# Side-chain swaps in a minibinder against GcvA

The target is the glycine cleavage system transcriptional activator GcvA from Klebsiella pneumoniae.

Target sequence: MFAGKKSAQIREILISESAWEEMTCLFAPSLIQRHLFNDVIYPVISPDLLKTRHLRSYSELCGLRLLHDSMPQNAYSTHWRSYFARLGLYDLNVEAGTGFSRADLVLQAACAGQGIALSRHSLCAMEVSNGALIRPFTDIVEDGQVWLTCPRNNEKRPRVQALINWLTQETARHIAERTQILGEYTLHKAG

Starting binder sequence: MLRLSPKPKSFQEFFLMLANAAREKEERGEDPEQVPIDVDGVPFVISRLTEEQRRRRERRRRR

Structure prediction before any mutation:
């Protein structure tokens, strides 16, 4: 029982991993690949908390509680040291603060004035747009390329088409609105 | 597997669901880059890649 169950899970994981690698291949004609967008990362803070501080430079962050993402570094998480490395800022001690296991908890804590968070625009666009969170600095860091992949013959199925169409429309709207929502910014591109 | 029924109301809701699914995979020791989704019983994969990861995968496909 145990060995058979693990063997099945291992095969499914291996097949999924192999299929995923093929799904990102430019020359895999059995697959459809759709680049959706490139995400950006930036600090956010509630207006109420910012009113009690002077944030003229990143060195002044030592006076604020940093809100941390406890997920290991990958394309879904945000990490203050990695963010600052992209800006060429290596001297900041940003290890202290409060860790959270979920991105929405980090954002909720920031909205409640518990500290400054590092967030992806795809996850906080509404809060920045409505003023619940503001950007104390103009830097944004490009990180995280988002792709949709599917088998080519499945693309024609109506509910698959509806998802692709919905994602295409929503992504186009998101990108068109981003400059308006963020205002002036300095973009630090990937690589 | 992230199941899309009903469809998320917004772009931000969709990507929050993806971020949470990726975190659950990470907690299980699985690769968080790939989030399989179920549309009418058909798997799609949403992947989020760093630039280094994308370049590595592009090179493998050209071989």
């Amino acid at each position: 029982m145990f060995a058979g169950k693990k063997s099945a899970q291992i095969r499914e994981i291996l097949i999924s991993e192999s299929a995923w690698e093929e799904m990102t291949c430019l020359f895999a004609p059995s697959l459809i690949q759709r680049h959706l967008f490139n995400d950006v990362i930036y600090p956010v803070i509630s207006p109420d908390l910012l009113k009690t501080r002077h944030l003229r430079s990143y060195s002044e962050l030592c006076g604020l509680r940093l809100l941390h993402d406890s997920m290991p570094q990958n394309a879904y998480s945000t990490h203050w040291r990695s963010y600052f490395a992209r800006l060429g800022l290596y001297d900041l001690n940003v290890e202290a603060g409060t860790g959270f296991s979920r991105a929405d908890l980090v954002l909720q804590a920031a909205c409640a004035g518990q500290g400054i968070a590092l967030s992806r625009h795809s996850l906080c666009a509404m809060e920045v747009s409505n003023g619940a969170l503001i950007r104390p600095f103009t830097d944004i860091v490009e990180d995280g390329q988002v792709w949709l992949t599917c088998p080519r013959n499945n693309e024609k199925r109506p509910r698959v088409q509806a998802l692709i169409n919905w994602l295409t429309q929503e992504t186009a709207r998101h990108i068109a609105e981003r400059t308006q929502i963020l205002g002036e910014y300095t973009l630090h591109k990937a690589g | 597997m992230l199941r899309l029924s009903p469809k998320p109301k917004s772009f931000q809701e969709f990507f929050l669901m993806l971020a949470n699914a990726a975190r659950e995979k990470e907690e299980r020791g699985e690769d968080p880059e790939q989030v399989p989704i179920d549309v009418d019983g058909v798997p799609f994969v949403i992947s989020r890649l760093t630039e280094e990861q994308r370049r590595r995968r592009e090179r493998r496909r050209r071989r």

Every structure here is computed, and each verdict on binding is drawn from those predictions rather than from measurement.

Variant 1. K7R+R48Y is predicted to be beneficial. On the binder's third strand, R48 forms a salt bridge with target D39 but lies near the like-charged target R120. Tyrosine hydrogen-bonds to both and packs more widely, adding target A75 and G144. That plausibly explains the gain, although K7R, which keeps a loop contact with target W166, may contribute. This becomes the parent sequence.

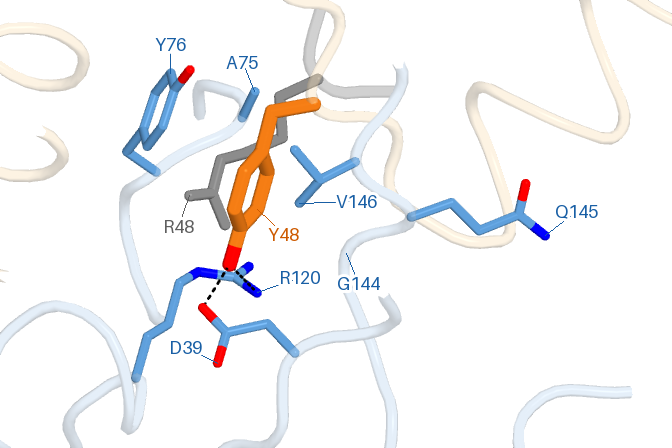
R48Y beside target D39, Y76 and R120, with the old side chain gray, the new one orange and target residues blue. Throughout, dashed lines are the polar contacts of just the one model drawn; the discussion ignores those that don't recur across predictions.

Variant 2. V42N+Y48H is strongly disfavored by the calculation. Histidine keeps the ring packing at 48 but loses the hydrogen bonds to target D39 and R120. On the same strand, polar N42 bonds to target R157 while giving up valine's contacts with target I13, R159 and L163. The pose shifts, and either loss could be responsible.

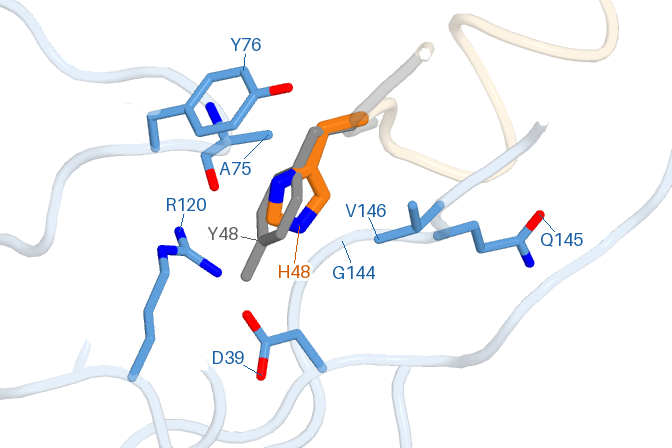
Y48H with target D39, A75 and R120.

Variant 3. L18M+T50D is predicted to be highly deleterious. Binder T50, in the loop after the third strand, rests against target D143. Aspartate loses that contact, perhaps through charge repulsion, and the binder moves. In the first helix, M18 still touches target Y76, as leucine does.

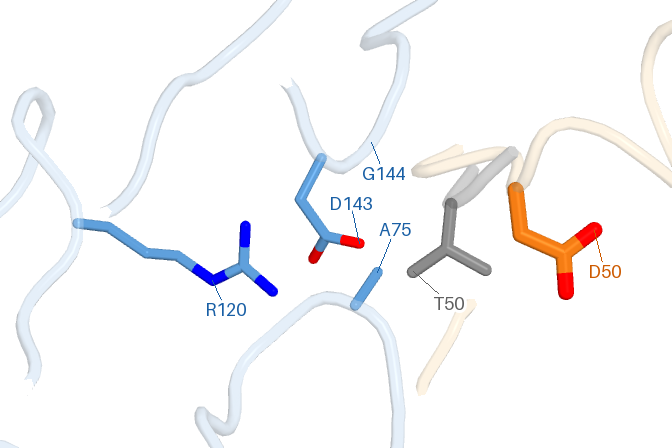
T50D near target R120 and D143.

Variant 4. The calculation disfavors F11V+L18V+R23A+R61A. In the first helix, V11 retains only target H174 from phenylalanine's site, while V18 stays on target Y76. A23 forfeits arginine's salt bridge to target D69 and its hydrogen bond to the target S101 backbone. In the second helix, A61 settles against target F27. The trimmed contacts may be costly, but no single swap can be blamed.

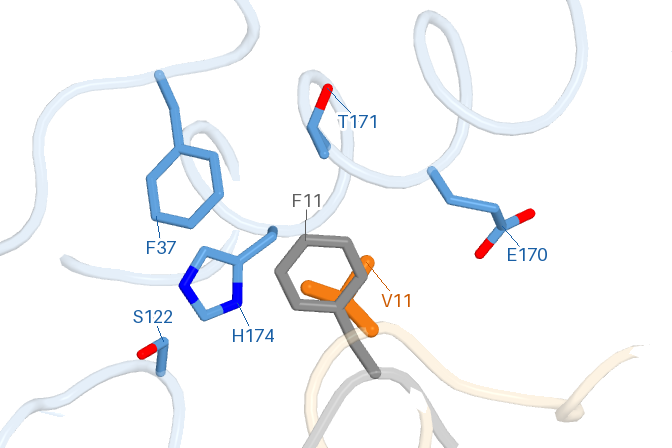
F11V among target F37, E170, T171 and H174.

Variant 5. For R7Y+R57Q, the predicted effect is strongly deleterious. Y7 keeps target W166 and adds a hydrogen bond to the target L163 backbone. In the second helix, however, Q57 loses arginine's bond to the target T24 backbone and finds no replacement. The pose shifts, so a local gain need not help the whole interface.

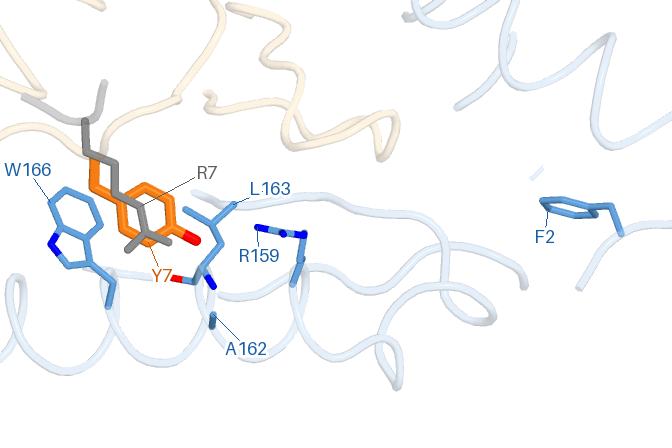
R7Y beside target L163 and W166.

Variant 6. R7F+G41F is disfavored by the calculation. F7 spreads over target A162, L163 and W166, and F41 reaches target R11 from the loop between two binder strands. Yet the binder shifts, and its D40 loses a backbone hydrogen bond to target R159. That loop may need glycine's flexibility, though the ring at 7 is also a suspect.

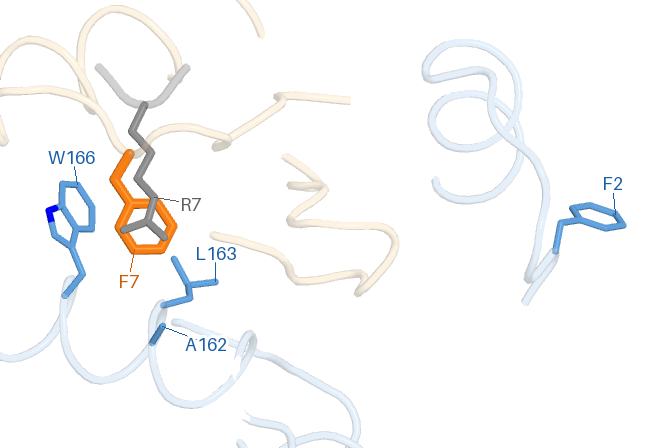
R7F with target A162, L163 and W166.

Variant 7. P32Y+Q34L is predicted to be deleterious. Y32 touches target N74 just as the loop proline does, and L34, on the second strand, adds target L26 to its contact with T24. The pose changes and contacts elsewhere are lost, for reasons these local interactions do not reveal.

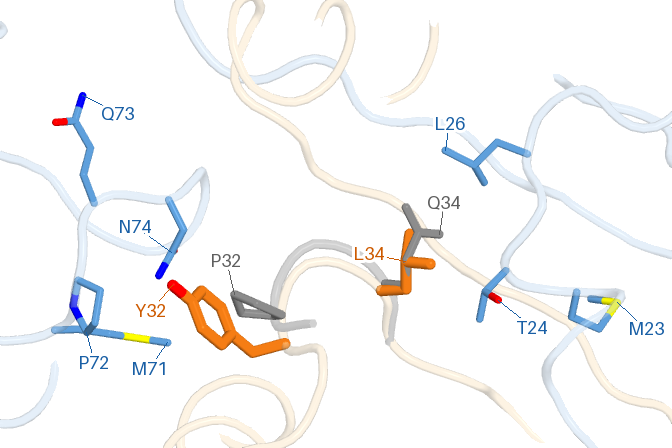
P32Y and Q34L near target T24, L26 and N74.

Variant 8. The calculation disfavors F15M+R23A+E51P+R57H. In the first helix, M15 holds target F37 and S122 but releases Y76 and V146, and A23 again drops the salt bridge to target D69. P51, which has no backbone NH, loses the backbone hydrogen bond to target D143. H57 trades a bond to target T24 for packing on target L26 and F27. The lost polar contacts are a possible cause.

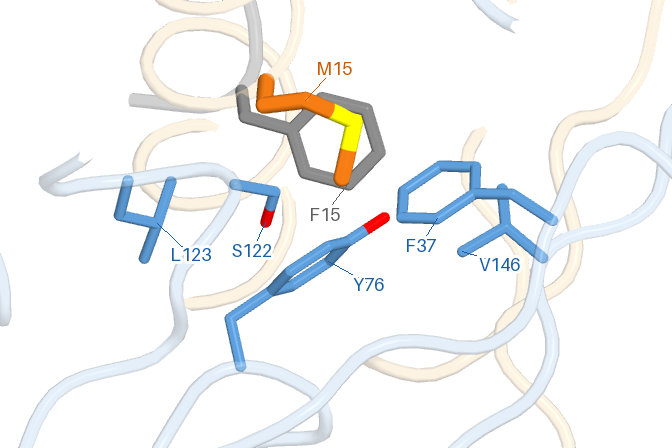
F15M among target F37, Y76, S122 and V146.

Variant 9. F11L+E27R is predicted to be markedly deleterious. Leucine keeps target E170, T171 and H174 but no longer reaches F37. At 27, also in the first helix, glutamate only grazes target M71 and arginine has no stable partner. The pose shifts, and such small local changes leave the size of the penalty unexplained.

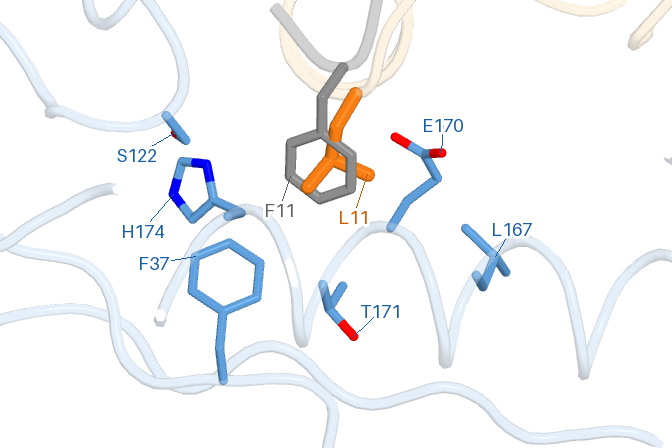
F11L with target F37, E170, T171 and H174.

Variant 10. P6I+A19L is heavily disfavored by the calculation. I6 forms a new backbone hydrogen bond with target I13, and L19, like alanine, meets target Y76. The binder repositions, losing contacts with target W166, L167 and E170. Extra bulk at 19 may displace the first helix, or removing proline may rearrange the loop before it.

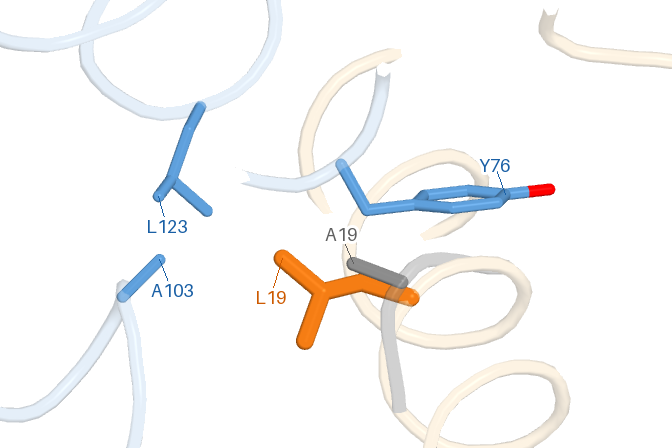
A19L near target Y76, A103 and L123.

Variant 11. F15M+V39L+T50K+R57H is favored by the calculation. K50 forms a salt bridge with target D143 and touches A75, despite lying near the positive target R120. On the second strand, the longer L39 reaches target W166 as well as L163. M15 and H57 behave as in variant 8, which suggests that the new charge pair and extra packing matter, though neither is isolated. All four swaps enter the parent sequence.

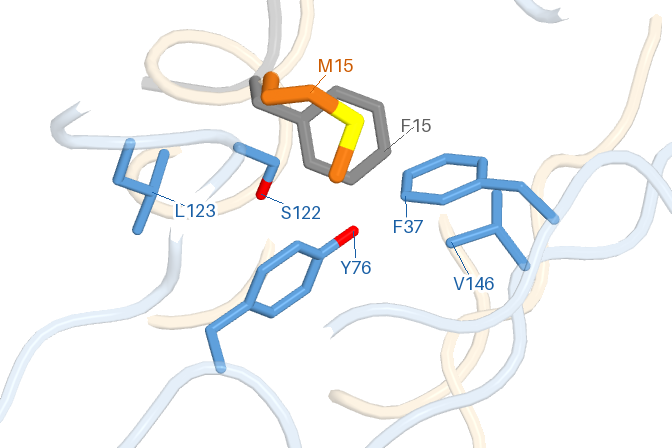
F15M with target F37, Y76, S122 and V146.

Variant 12. F11V+I37V+R61A is predicted to be beneficial. Unlike in variant 4, V11 preserves phenylalanine's contacts with target F37, E170, T171 and H174, and binder M15 now reaches target V146. Valine may therefore fit better with methionine one helical turn away. Position 37 stays clear of the target, and A61 keeps arginine's contact with target F27. The source of the gain is uncertain, but this is the new parent sequence.

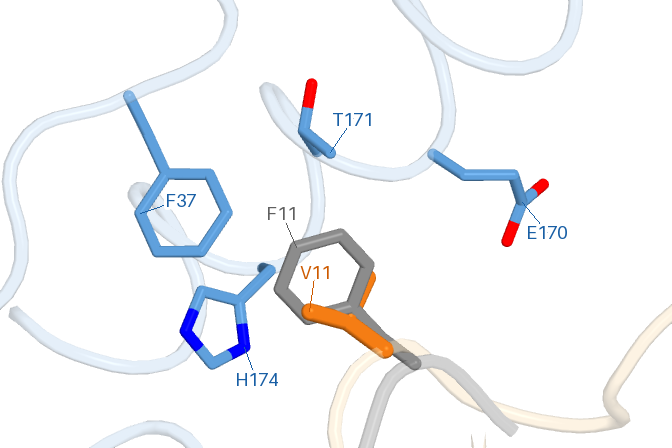
F11V against target F37, E170, T171 and H174.

Variant 13. With A19P+K50E, the prediction is deleterious. Glutamate replaces the salt bridge to target D143 with a like-charge encounter, consistent with the result for aspartate in variant 3. P19 still touches target Y76, but proline within a helix disrupts backbone hydrogen bonding and may add its own cost.

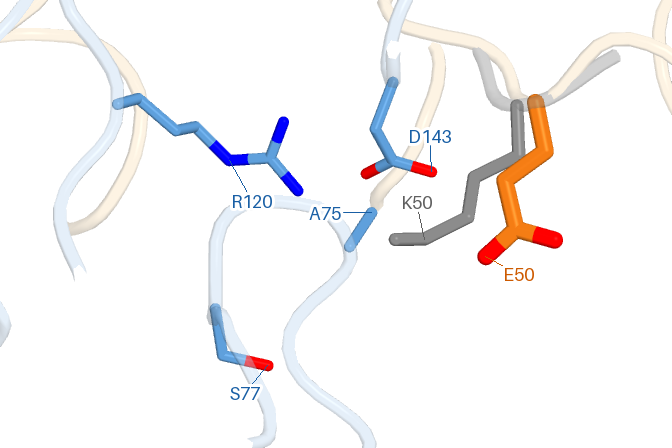
K50E near target R120 and D143.

Variant 14. Q34A+F44L is predicted to be neutral. A34 stays against target T24 but loses the hydrogen bond to its backbone. On the third strand, L44 keeps target L148 while letting go of C150, V160, L163 and I164. These contacts appear dispensable here, or are offset by small gains elsewhere. The parent sequence is retained.

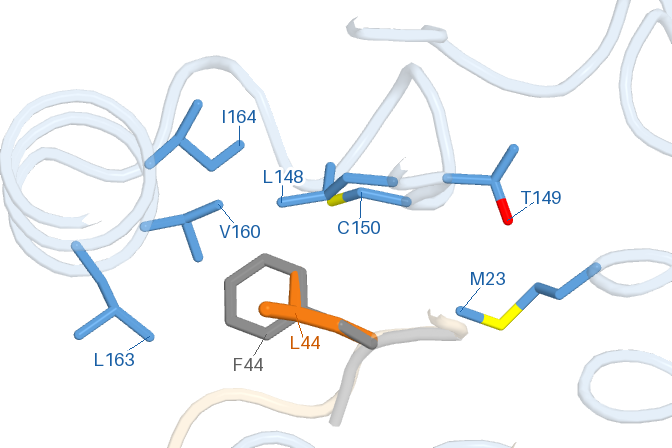
F44L among target L148, C150, V160, L163 and I164.

Variant 15. The calculation disfavors F44M+I46V+L49F, all on the third strand. M44 keeps only target L148, much as the tolerated leucine does, so the cause may lie elsewhere. V46 pulls back from target L148. F49 preserves the backbone bond to target Q145 and packs on target L26 and W147, but binder H57 and R54 lose those same partners, suggesting crowding.

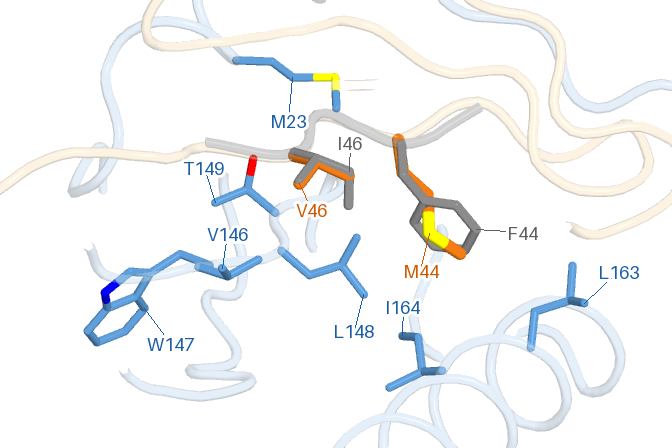
F44M and I46V beside target V146, W147 and L148.

Variant 16. L18M+I46P+E58Q is predicted to be severely deleterious. P46 loses target L148, and proline probably distorts a strand that pairs with the target's backbone. Q58 leaves target F27, and the pose shifts. M18 remains on target Y76, although it also appears in variant 3 and cannot be cleared of blame.

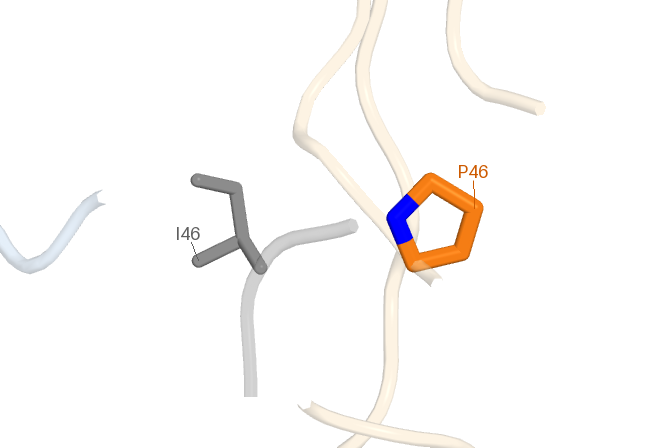
I46P, with the old binder laid onto the new pose and no target residue near enough to draw.

The best design overall is variant 12, which carries K7R+F11V+F15M+I37V+V39L+R48Y+T50K+R57H+R61A. The calculation strongly favors it over the starting binder and is confident in its interface.

Final binder sequence: MLRLSPRPKSVQEFMLMLANAAREKEERGEDPEQVPVDLDGVPFVISYLKEEQRRRHERRARR

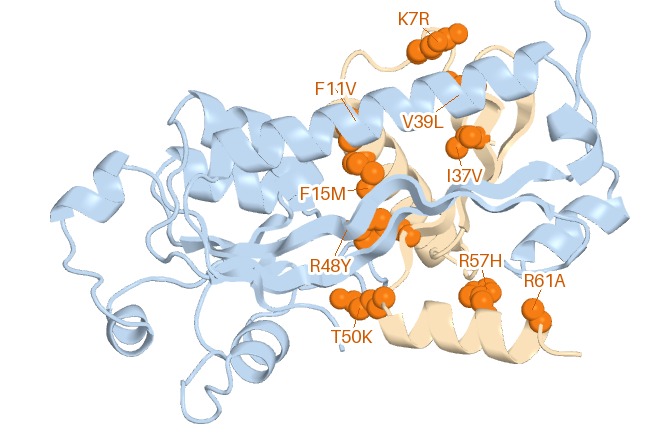
The final complex, with the target pale blue, the binder pale orange and side chains that differ from the start as orange spheres.

The predictions favor a binder that pairs its third strand with the target, through backbone hydrogen bonds from binder V45, S47 and L49 to target T149, W147 and Q145. Position 48 suits tyrosine, which packs while bonding to both target D39 and R120, and position 50 suits a positive charge facing target D143. Hydrophobic side chains at 39, 42, 44 and 46 cover the patch around target L148 and L163, though 44 need not be aromatic.

In the first helix, the favored design combines V11 and M15 against target F37, keeps Q12 bonded to the backbone around target L123 to M126, and holds a small A19 against target Y76. In the second helix, H57 and A61 lie on target F27.

Disfavored variants point to avoiding acids at 50, prolines at 19, 46 and 51, rings at 7 and 41, methionine at 18 and alanine at 23. Each came with other swaps, so these cautions are inferences, and the two outcomes involving F11V show how much a verdict can depend on the rest of the sequence.